The target is a tail protein from a viral metagenome. Its binding site combines strands bearing hydrophobic and aromatic side chains with loops rich in aspartate. Every structure and binding effect described here comes from computation, and none has been measured.

Target sequence: MVDALLKPIQKARIHNIAVSSGADFLATDLSPSKPPTLFRVMISVDTATRFSAYLIFNGADVVISHFNQGIDLVANCLYIFDILVGSLDTINFIVDDDVTINDFTVQEITAGTQ

Starting antibody Fv: VH: DVQLQESGPGLVKPSQSLSLTCSVTGYSITSVNYWNWIRQFPGNKLEWMGYINNSGRTIYNPSLKNRVSITRDTSKNQFFLKLNSVTAEDTARYYCTRQKRDIYYWGQGTLVTVSA VL: DIVMTQSQKFMSTSVGDRVSITCKASQNIESFLAWYQQKPGQSPKLLIYSASTRFTGVPDRFTGSGSGTDFTLTINNMKSEDLADYFCQQDYNLPYTFGAGTKLELK

The predicted pose of the binder on its target:
């Protein structure tokens, strides 16, 4: 058996930055580095807002993923969400209000091999 | 107050391109919104055509088969619709909208007829 | 695509009536549902967003209800200025889609 350790790869971080409603969080959409690809998203905002992702399939078809079932995140609470991103797909993030992002990270969670 | 006004030619010949302008006053198009084009066909059917967001990301209705493009000129506070290879089926009233969260603010609409 | 169905194309009504207009989504759209009013020669005007929240300036005789797949716009004490087309719209996912509309007419 391969000794499988979770090896998080930090894909993005935002700390104490104001973001505008409807603006992409990241200048470049995130791509997974290898399959299987689980992205662990951690976020805390200073004001309640709706948090969502664009999932872009194979460079073309776009779907919105509504985190927290479309319910606003509570201000200053830490949320962790897991979302699968396919090897040909990319992801970016938005909020629906002007907020300060207290902290936002995206980690790619992959099985490590020795 | 925020105002949206559509403008462009009212008559376009088949196989040509339809080009419309949405002029926005009272609000910057780089602030906090999605900027949509929506059309209404004879018989009142509404179709969302696409939007451009705050960061310049464009997303289009797949039903338009890459015939559509949405662009903006932030210096003029305008955003634009281009629809290529039009047919009579593209005859509609075209609206631009400002979308904030679930709230849409509509322009007055401009009628575009596609006819030889 | 998420299909939005308004099963009644026309409804006959009288001033003072209570009118209910329905809209059904082909899949769960949670509360991502808006109602619009459109009069001849005018752009659509937002009445209700998030399924049940009245937009600013909309009279309280307009109420929205429902979640998931089944939604209702109710007009209490119908007035003559309420004669119009009414559309539902989902913005849960792309492409955004509209119902075909329900036209209110006088008896």
């Amino acid at each position: 058996m391969v000794d499988a350790l979770l090896k998080p790869i930090q894909k993005a971080r935002i700390h104490n930055i104001a973001v505008s409603s409807g603006a992409d969080f990241l200048a470049t959409d995130l791509s997974p580095s290898k399959p299987p690809t689980l992205f662990r998203v951690m976020i805390s905002v200073d004001t309640a807002t709706r948090f969502s992702a664009y999932l872009i399939f194979n460079g073309a078809d776009v779907v919105i993923s509504h985190f927290n079932q479309g319910i606003d995140l509570v201000a200053n609470c830490l949320y962790i969400f897991d979302i699968l991103v396919g090897s040909l797909d990319t992801i970016n993030f938005i909020v629906d209000d002007d907020v300060t992002i207290n902290d936002f990270t995206v980690q790619e969670i992959t099985a490590g091999t020795q | 107050d925020v105002q949206l006004q559509e403008s462009g030619p009212g008559l376009v010949k088949p196989s040509q391109s339809l080009s419309l302008t949405c002029s926005v006053t009272g609000y910057s198009i780089t602030s906090v919104n999605y900027w949509n084009w929506i059309r209404q066909f004879p018989g009142n059917k509404l179709e969302w055509m696409g939007y451009i967001n705050n960061s310049g990301r464009t997303i289009y209705n797949p039903s338009l088969k890459n015939r559509v493009s949405i662009t903006r000129d932030t210096s003029k506070n305008q955003f634009f619709l281009k629809l290529n290879s039009v047919t009579a089926e593209d005859t509609a009233r075209y609206y631009c909208t400002r979308q904030k969260r679930d709230i849409y603010y509509w322009g007055q609409g401009t009628l575009v007829t596609v006819s030889a | 695509d998420i299909v939005m169905t308004q099963s009644q194309k026309f409804m006959s009504t009288s001033v003072g009536d209570r009118v209910s207009i329905t809209c059904k989504a082909s899949q769960n759209i949670e509360s991502f549902l808006a109602w619009y009013q459109q009069k001849p020669g005018q752009s659509p005007k937002l009445l209700i967003y998030s399924a049940s929240t009245r937009f600013t300036g909309v009279p309280d005789r307009f109420t929205g209800s429902g979640s998931g797949t089944d939604f209702t716009l109710t007009i209490n004490n119908m007035k003559s200025e309420d004669l119009a087309d009414y559309f539902c719209q989902q913005d849960y996912n792309l492409p955004y889609t509209f119902g075909a509309g329900t036209k209110l007419e006088l008896k």

Binder residues are marked HC (heavy chain) or LC (light chain), and unmarked residues belong to the target. Numbering runs sequentially along each chain and follows no antibody scheme.

At the start, CDR-H2 lies against target G22 to D24, D29 and Y54, while CDR-H3 meets the charged group of R50, D72, D96 and D97. The light chain covers V62 to H66 and reaches Q69 and G70. Each step is compared with the baseline, the best design up to that point.

What happens when HC Y34→F and LC L94→V are made together?

Prediction: The effect is positive, and both substitutions enter the baseline. HC F34, in CDR-H1, lacks the tyrosine hydroxyl but still rests on G22 and now touches I94. The shorter LC V94, in CDR-L3, keeps V62 and gives up I64. Both side chains plausibly suit these nonpolar neighbours, but neither can be credited alone.

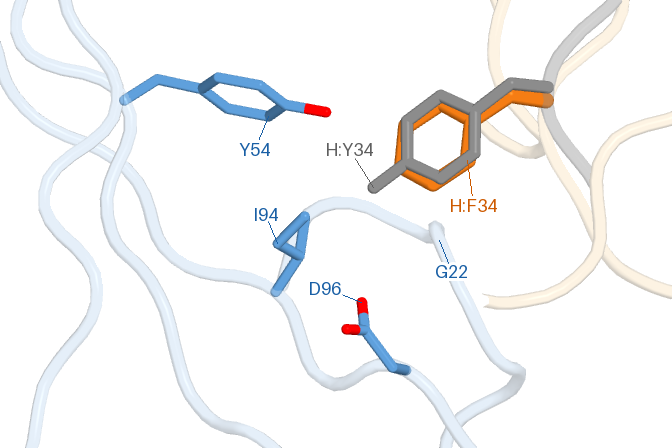
HC Y34→F, with the old side chain in gray, the new one in orange and target G22, Y54, I94 and D96 in blue. Dashes in these pictures mark polar contacts in a single prediction; the description keeps to bonds found in a majority of the models.

What does HC W35→Q do at the next position in CDR-H1?

Prediction: It scores above the baseline and is carried forward. Neither tryptophan nor glutamine makes steady contact with the target, and the neighbouring HC F34 loses its contact with I94. The contacts do not explain this gain.

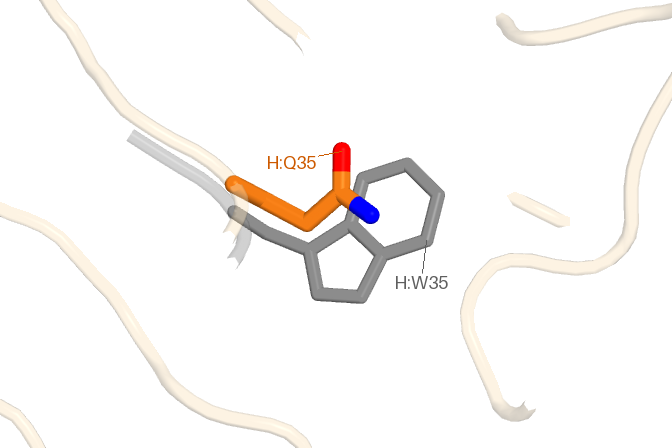
HC W35→Q, with no target residue close enough to be drawn.

How does the design respond to HC V32→D in CDR-H1 with HC R101→P in CDR-H3?

Prediction: It scores far below the baseline. HC V32 only grazes S21, whereas the aspartate hydrogen bonds to it through the backbone but sits near the like charge of D98. Proline keeps the arginine's contact with D96 while losing its packing on R50 and its salt bridges to D72 and D97. Lost attraction and new repulsion could both contribute.

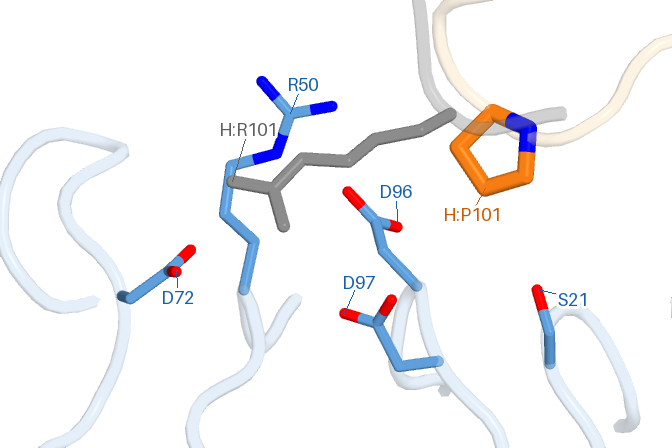
HC R101→P among target S21, R50, D72, D96 and D97.

What if HC R57→Y puts an aromatic ring in CDR-H2?

Prediction: The effect is strongly negative. HC R57 forms salt bridges with D24 and D29 while lying against Y54. The variant cannot be placed reliably on the target, so its contacts are unknown, although a neutral tyrosine could not supply that charge pairing.

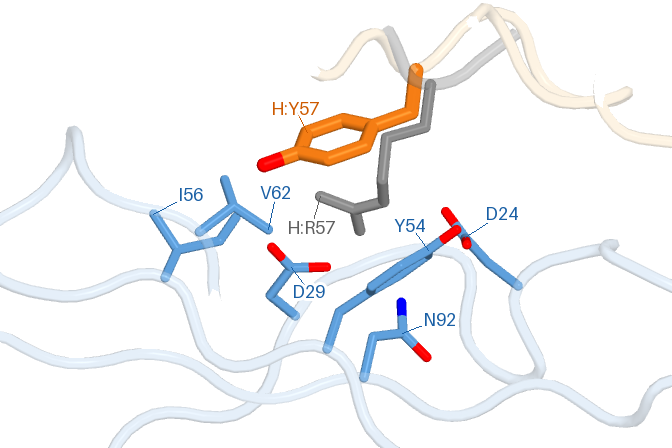
HC R57→Y near target D24, D29, Y54 and I56.

What comes of pairing HC I59→R in CDR-H2 with HC D102→S in CDR-H3?

Prediction: The pair falls far below the baseline. HC I59 rests on Y54 and V62, and arginine retains only V62. Serine loses the salt bridge from HC D102 to R50 and finds no steady partner. The binder also shifts on the target. Either substitution could be responsible, since one puts charge on a hydrophobic patch and the other removes a matched charge.

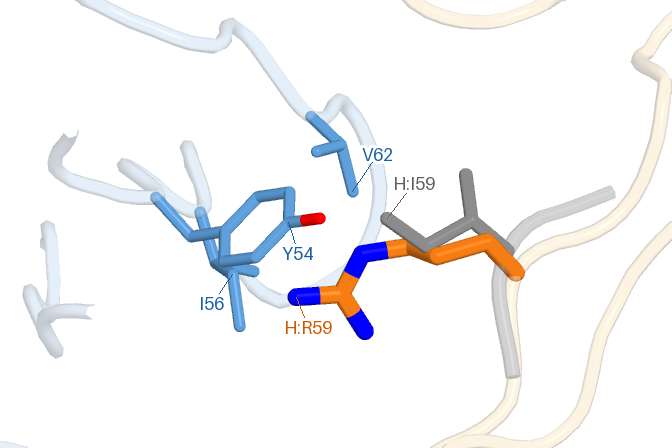
HC I59→R beside target Y54, I56 and V62.

How does HC N53→K fare, in CDR-H2 close to target D24?

Prediction: Its effect is negative. The asparagine nestles against G22 and hydrogen bonds to its backbone, to D24 and to Y54. Lysine keeps the backbone bond and gains a salt bridge to D24, but loses Y54. Nearby, HC S55 lets go of D24 and HC R57 comes off Y54. The new charge pair apparently does not repay the disturbance around it.

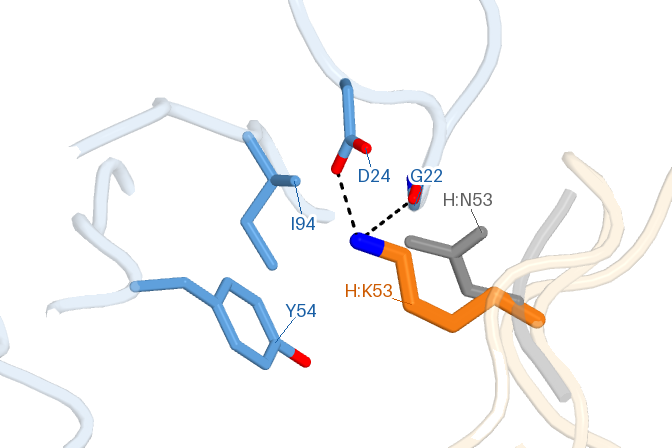
HC N53→K with target G22, D24, Y54 and I94.

And what does lysine do two positions earlier, as HC Y51→K?

Prediction: The effect is about neutral, and the baseline keeps its tyrosine. The hydrogen bond from HC Y51 to target Y54 gives way to a glancing contact. This suggests that the bond contributes little, or that lysine makes up for it in some other way.

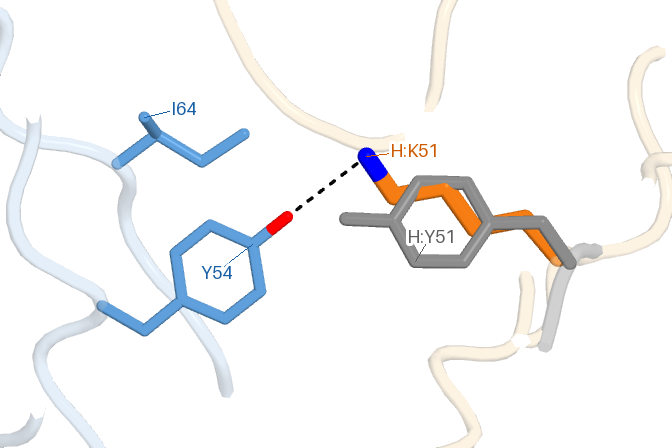
HC Y51→K next to target Y54 and I64.

What follows from HC R57→F, a ring without a hydroxyl?

Prediction: The variant scores far below the baseline. Phenylalanine still lies against Y54, but the salt bridges to D24 and D29 vanish, and HC Y51 and HC I59 both lose hold of Y54. Taken with the tyrosine result, this suggests that aromatic packing cannot stand in for the arginine's charge and reach.

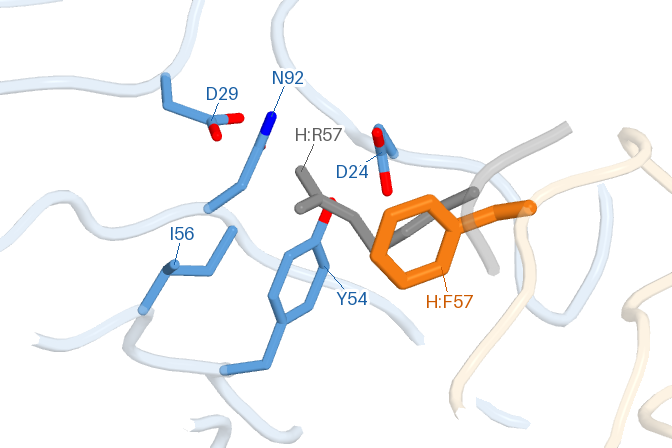
HC R57→F near target D24, D29, Y54 and I56.

What happens when HC R101→I and HC D102→T replace adjacent charges in CDR-H3?

Prediction: The effect is large and negative. In the baseline, these residues pair with D72 and D97 and with R50, respectively. No trustworthy arrangement of the complex emerges for the variant. Loss of charge complementarity is a reasonable inference, though the cost cannot be divided between the substitutions.

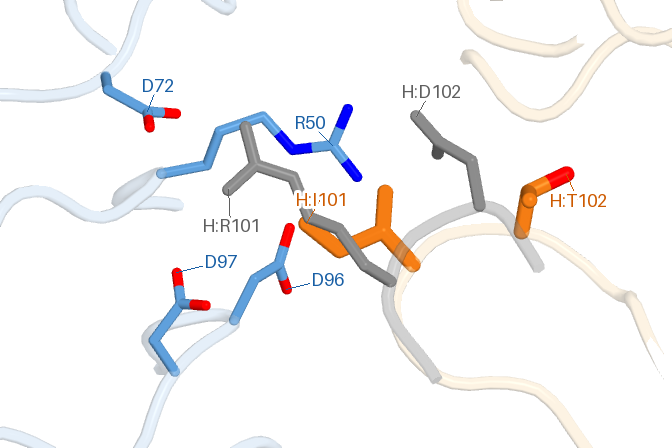
HC R101→I and HC D102→T laid onto the earlier design's pose, with target R50, D72, D96 and D97.

How does HC R101→Y perform as a single substitution?

Prediction: It scores below the baseline. Tyrosine preserves the packing against R50 and D96 and removes a positive charge from beside R50. However, the salt bridges to D72 and D97 go, as does a hydrogen bond from HC N33 to S21. Attraction to the aspartates seems to outweigh the arginine's repulsion from R50.

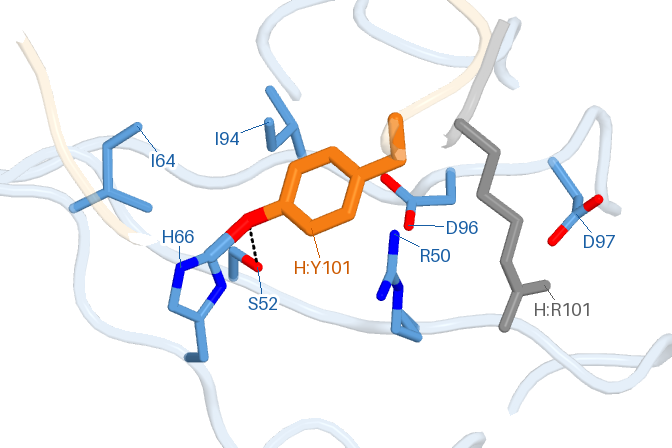
HC R101→Y among target R50, H66, I94, D96 and D97.

What is the result of combining HC Y51→S with HC N53→K?

Prediction: The combination lands far below the baseline. Serine loses the tyrosine's bond to Y54. Lysine again pairs with D24 while HC S55 loses it, and a new contact between LC Y96 and I64 does not compensate. Because lysine alone costs less, shrinking HC Y51 appears to add harm, at least in this setting.

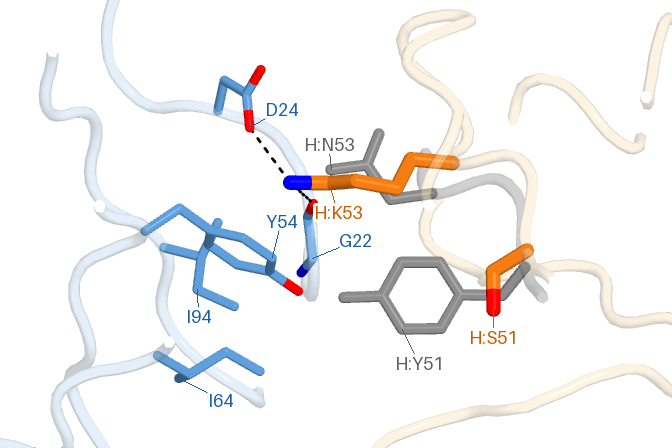
HC N53→K and HC Y51→S with target G22, D24, Y54, I64 and I94.

Over in CDR-L1, what does LC E30→Y do?

Prediction: The effect is positive, and the tyrosine joins the baseline. Glutamate leans on Q69 and hydrogen bonds to the backbone of G70. Tyrosine keeps only Q69, and LC N93 loses its contact with V63, so added contacts do not account for the gain. A broad ring may cover Q69 better, or removing a negative charge may suit this acidic target.

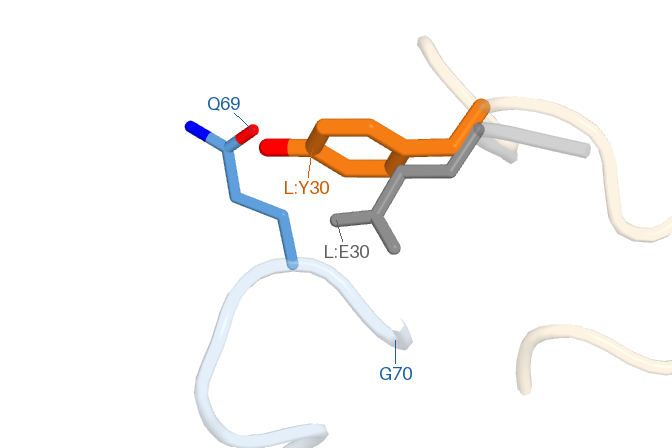
LC E30→Y beside target Q69 and G70.

What if HC R101→S places a small polar side chain in CDR-H3?

Prediction: The design scores far below the new baseline. Serine hydrogen bonds to D97 but gives up the salt bridges to D72 and D97 and the packing on D96. LC N93 also separates from I64. A short, neutral donor seems a poor replacement for a long, charged one.

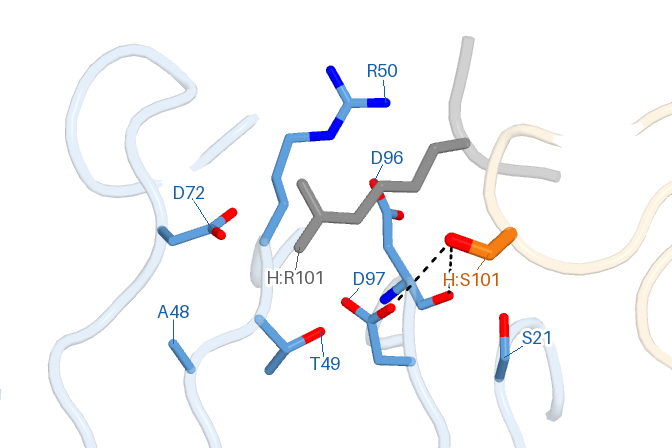
HC R101→S among target R50, D72, D96 and D97.

How does CDR-H2 take the branched side chain of HC S55→I?

Prediction: The effect is strongly negative. Serine sits against D24 and hydrogen bonds to its backbone. Isoleucine touches A23 and D24 without making that bond, and HC N53 loses its packing on G22 and its bond to Y54. Either the missing hydroxyl or the added bulk could matter.

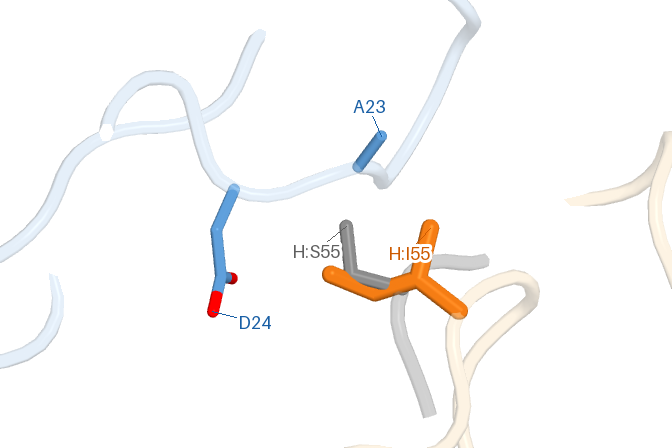
HC S55→I against target A23 and D24.

What about HC S55→K, whose side chain can donate a hydrogen bond?

Prediction: This too scores far below the baseline. HC K55 keeps a bond to the D24 backbone and touches A23, yet HC N53 suffers the same losses as with isoleucine. Keeping the bond is therefore not enough, which points toward size as the difficulty.

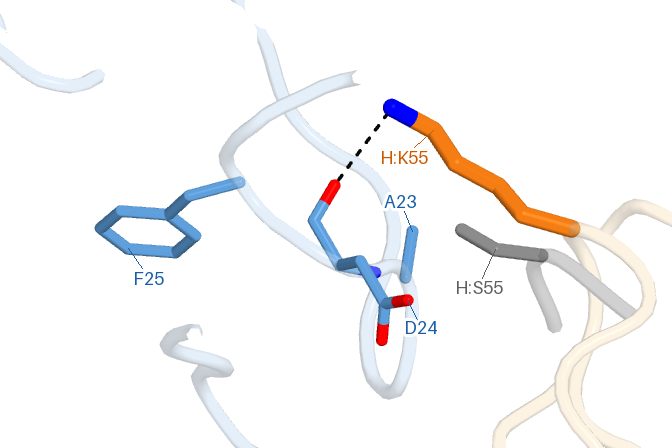
HC S55→K against target A23, D24 and F25.

How does HC S55→L compare, with its branch farther from the backbone?

Prediction: It has a large negative effect. Leucine contacts A23 and D24 but lacks the serine's hydrogen bond. With all three larger residues, HC N53 stops packing on G22 and HC N33 loses its bond to the D96 backbone. Extra bulk here probably unsettles the fit well beyond its own position.

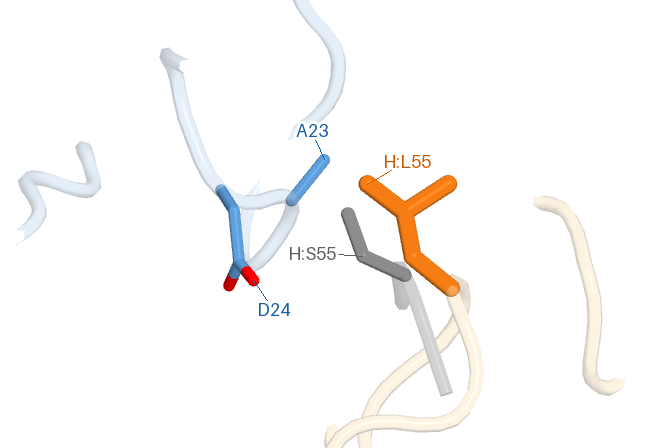
HC S55→L against target A23 and D24.

What do HC N53→Y and HC R57→H do together in CDR-H2?

Prediction: They score far below the baseline. The variant's placement is too uncertain for its contacts to be read. Both original residues engage D24 and Y54, and a bulky tyrosine and a shorter, mostly neutral histidine seem unlikely to reproduce that network. Their separate effects remain unknown.

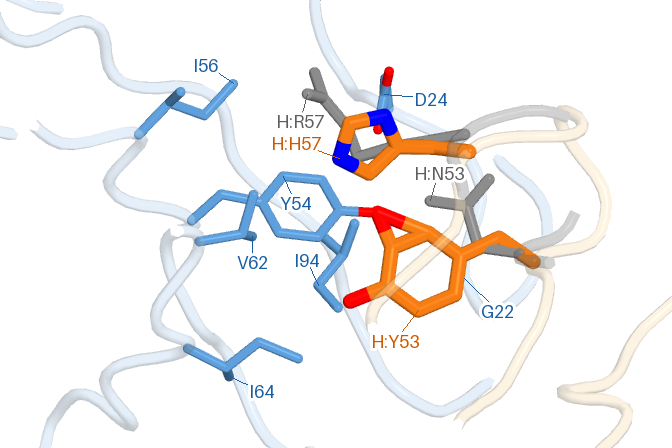
HC R57→H and HC N53→Y near target G22, D24, Y54 and I56.

What happens with HC N53→L, similar in size to asparagine but nonpolar?

Prediction: The effect is strongly negative. Leucine rests against Y54 but makes none of the asparagine's hydrogen bonds to G22, D24 and Y54. The adjacent HC N54 also loses its backbone bond to G22 and its contact with A23. This position appears to need polarity as well as a compact shape.

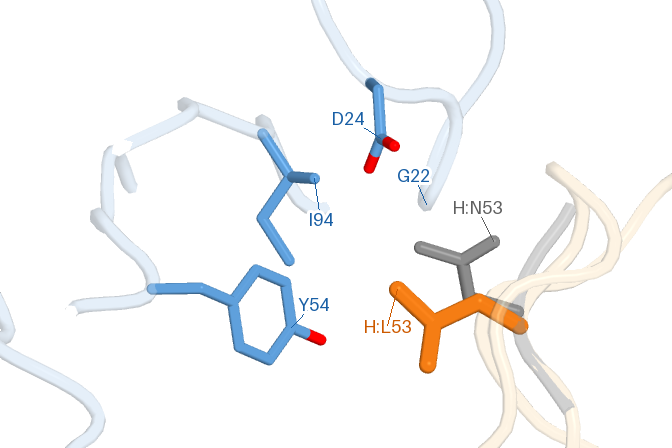
HC N53→L with target G22, D24, Y54 and I94.

The best design overall carries HC Y34→F, HC W35→Q, LC E30→Y and LC L94→V. It scores far above the starting antibody, and its interface is predicted with confidence.

Final sequence: VH: DVQLQESGPGLVKPSQSLSLTCSVTGYSITSVNFQNWIRQFPGNKLEWMGYINNSGRTIYNPSLKNRVSITRDTSKNQFFLKLNSVTAEDTARYYCTRQKRDIYYWGQGTLVTVSA VL: DIVMTQSQKFMSTSVGDRVSITCKASQNIYSFLAWYQQKPGQSPKLLIYSASTRFTGVPDRFTGSGSGTDFTLTINNMKSEDLADYFCQQDYNVPYTFGAGTKLELK

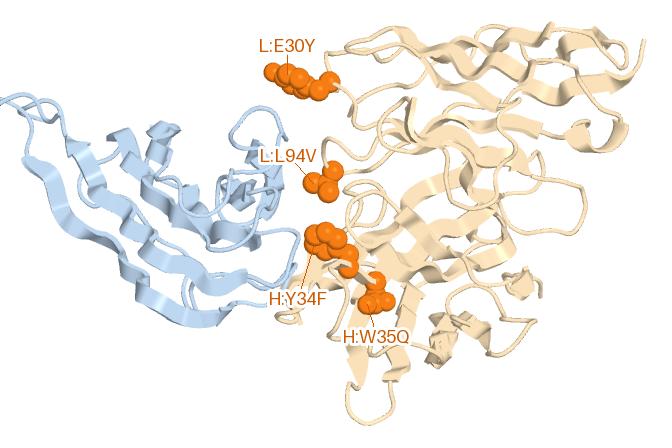
The whole final complex, with the target in pale blue, the binder in pale orange and the side chains that differ from the start as orange spheres.

Against this target, the predictions favor a binder that matches the charges of the loops. They favor arginine at HC 57 for D24 and D29, and arginine at HC 101 for D72 and D97. Aspartate at HC 102 for R50 and isoleucine at HC 59 for Y54 and V62 also look worth keeping, though neither is changed on its own. Along target G22 to D24, the preference is for compact polar side chains: asparagine at HC 53 and serine at HC 55.

Around that core, the predictions favor tyrosine at LC 30 against Q69, glutamine at HC 35 for reasons the contacts leave open, and phenylalanine at HC 34 together with valine at LC 94, beside I94 and V62 respectively. HC 51 accepts lysine without predicted benefit. The changes to avoid are trading either key arginine for a neutral residue, enlarging HC S55, and making HC N53 longer or nonpolar, even when the replacement offers a new contact of its own.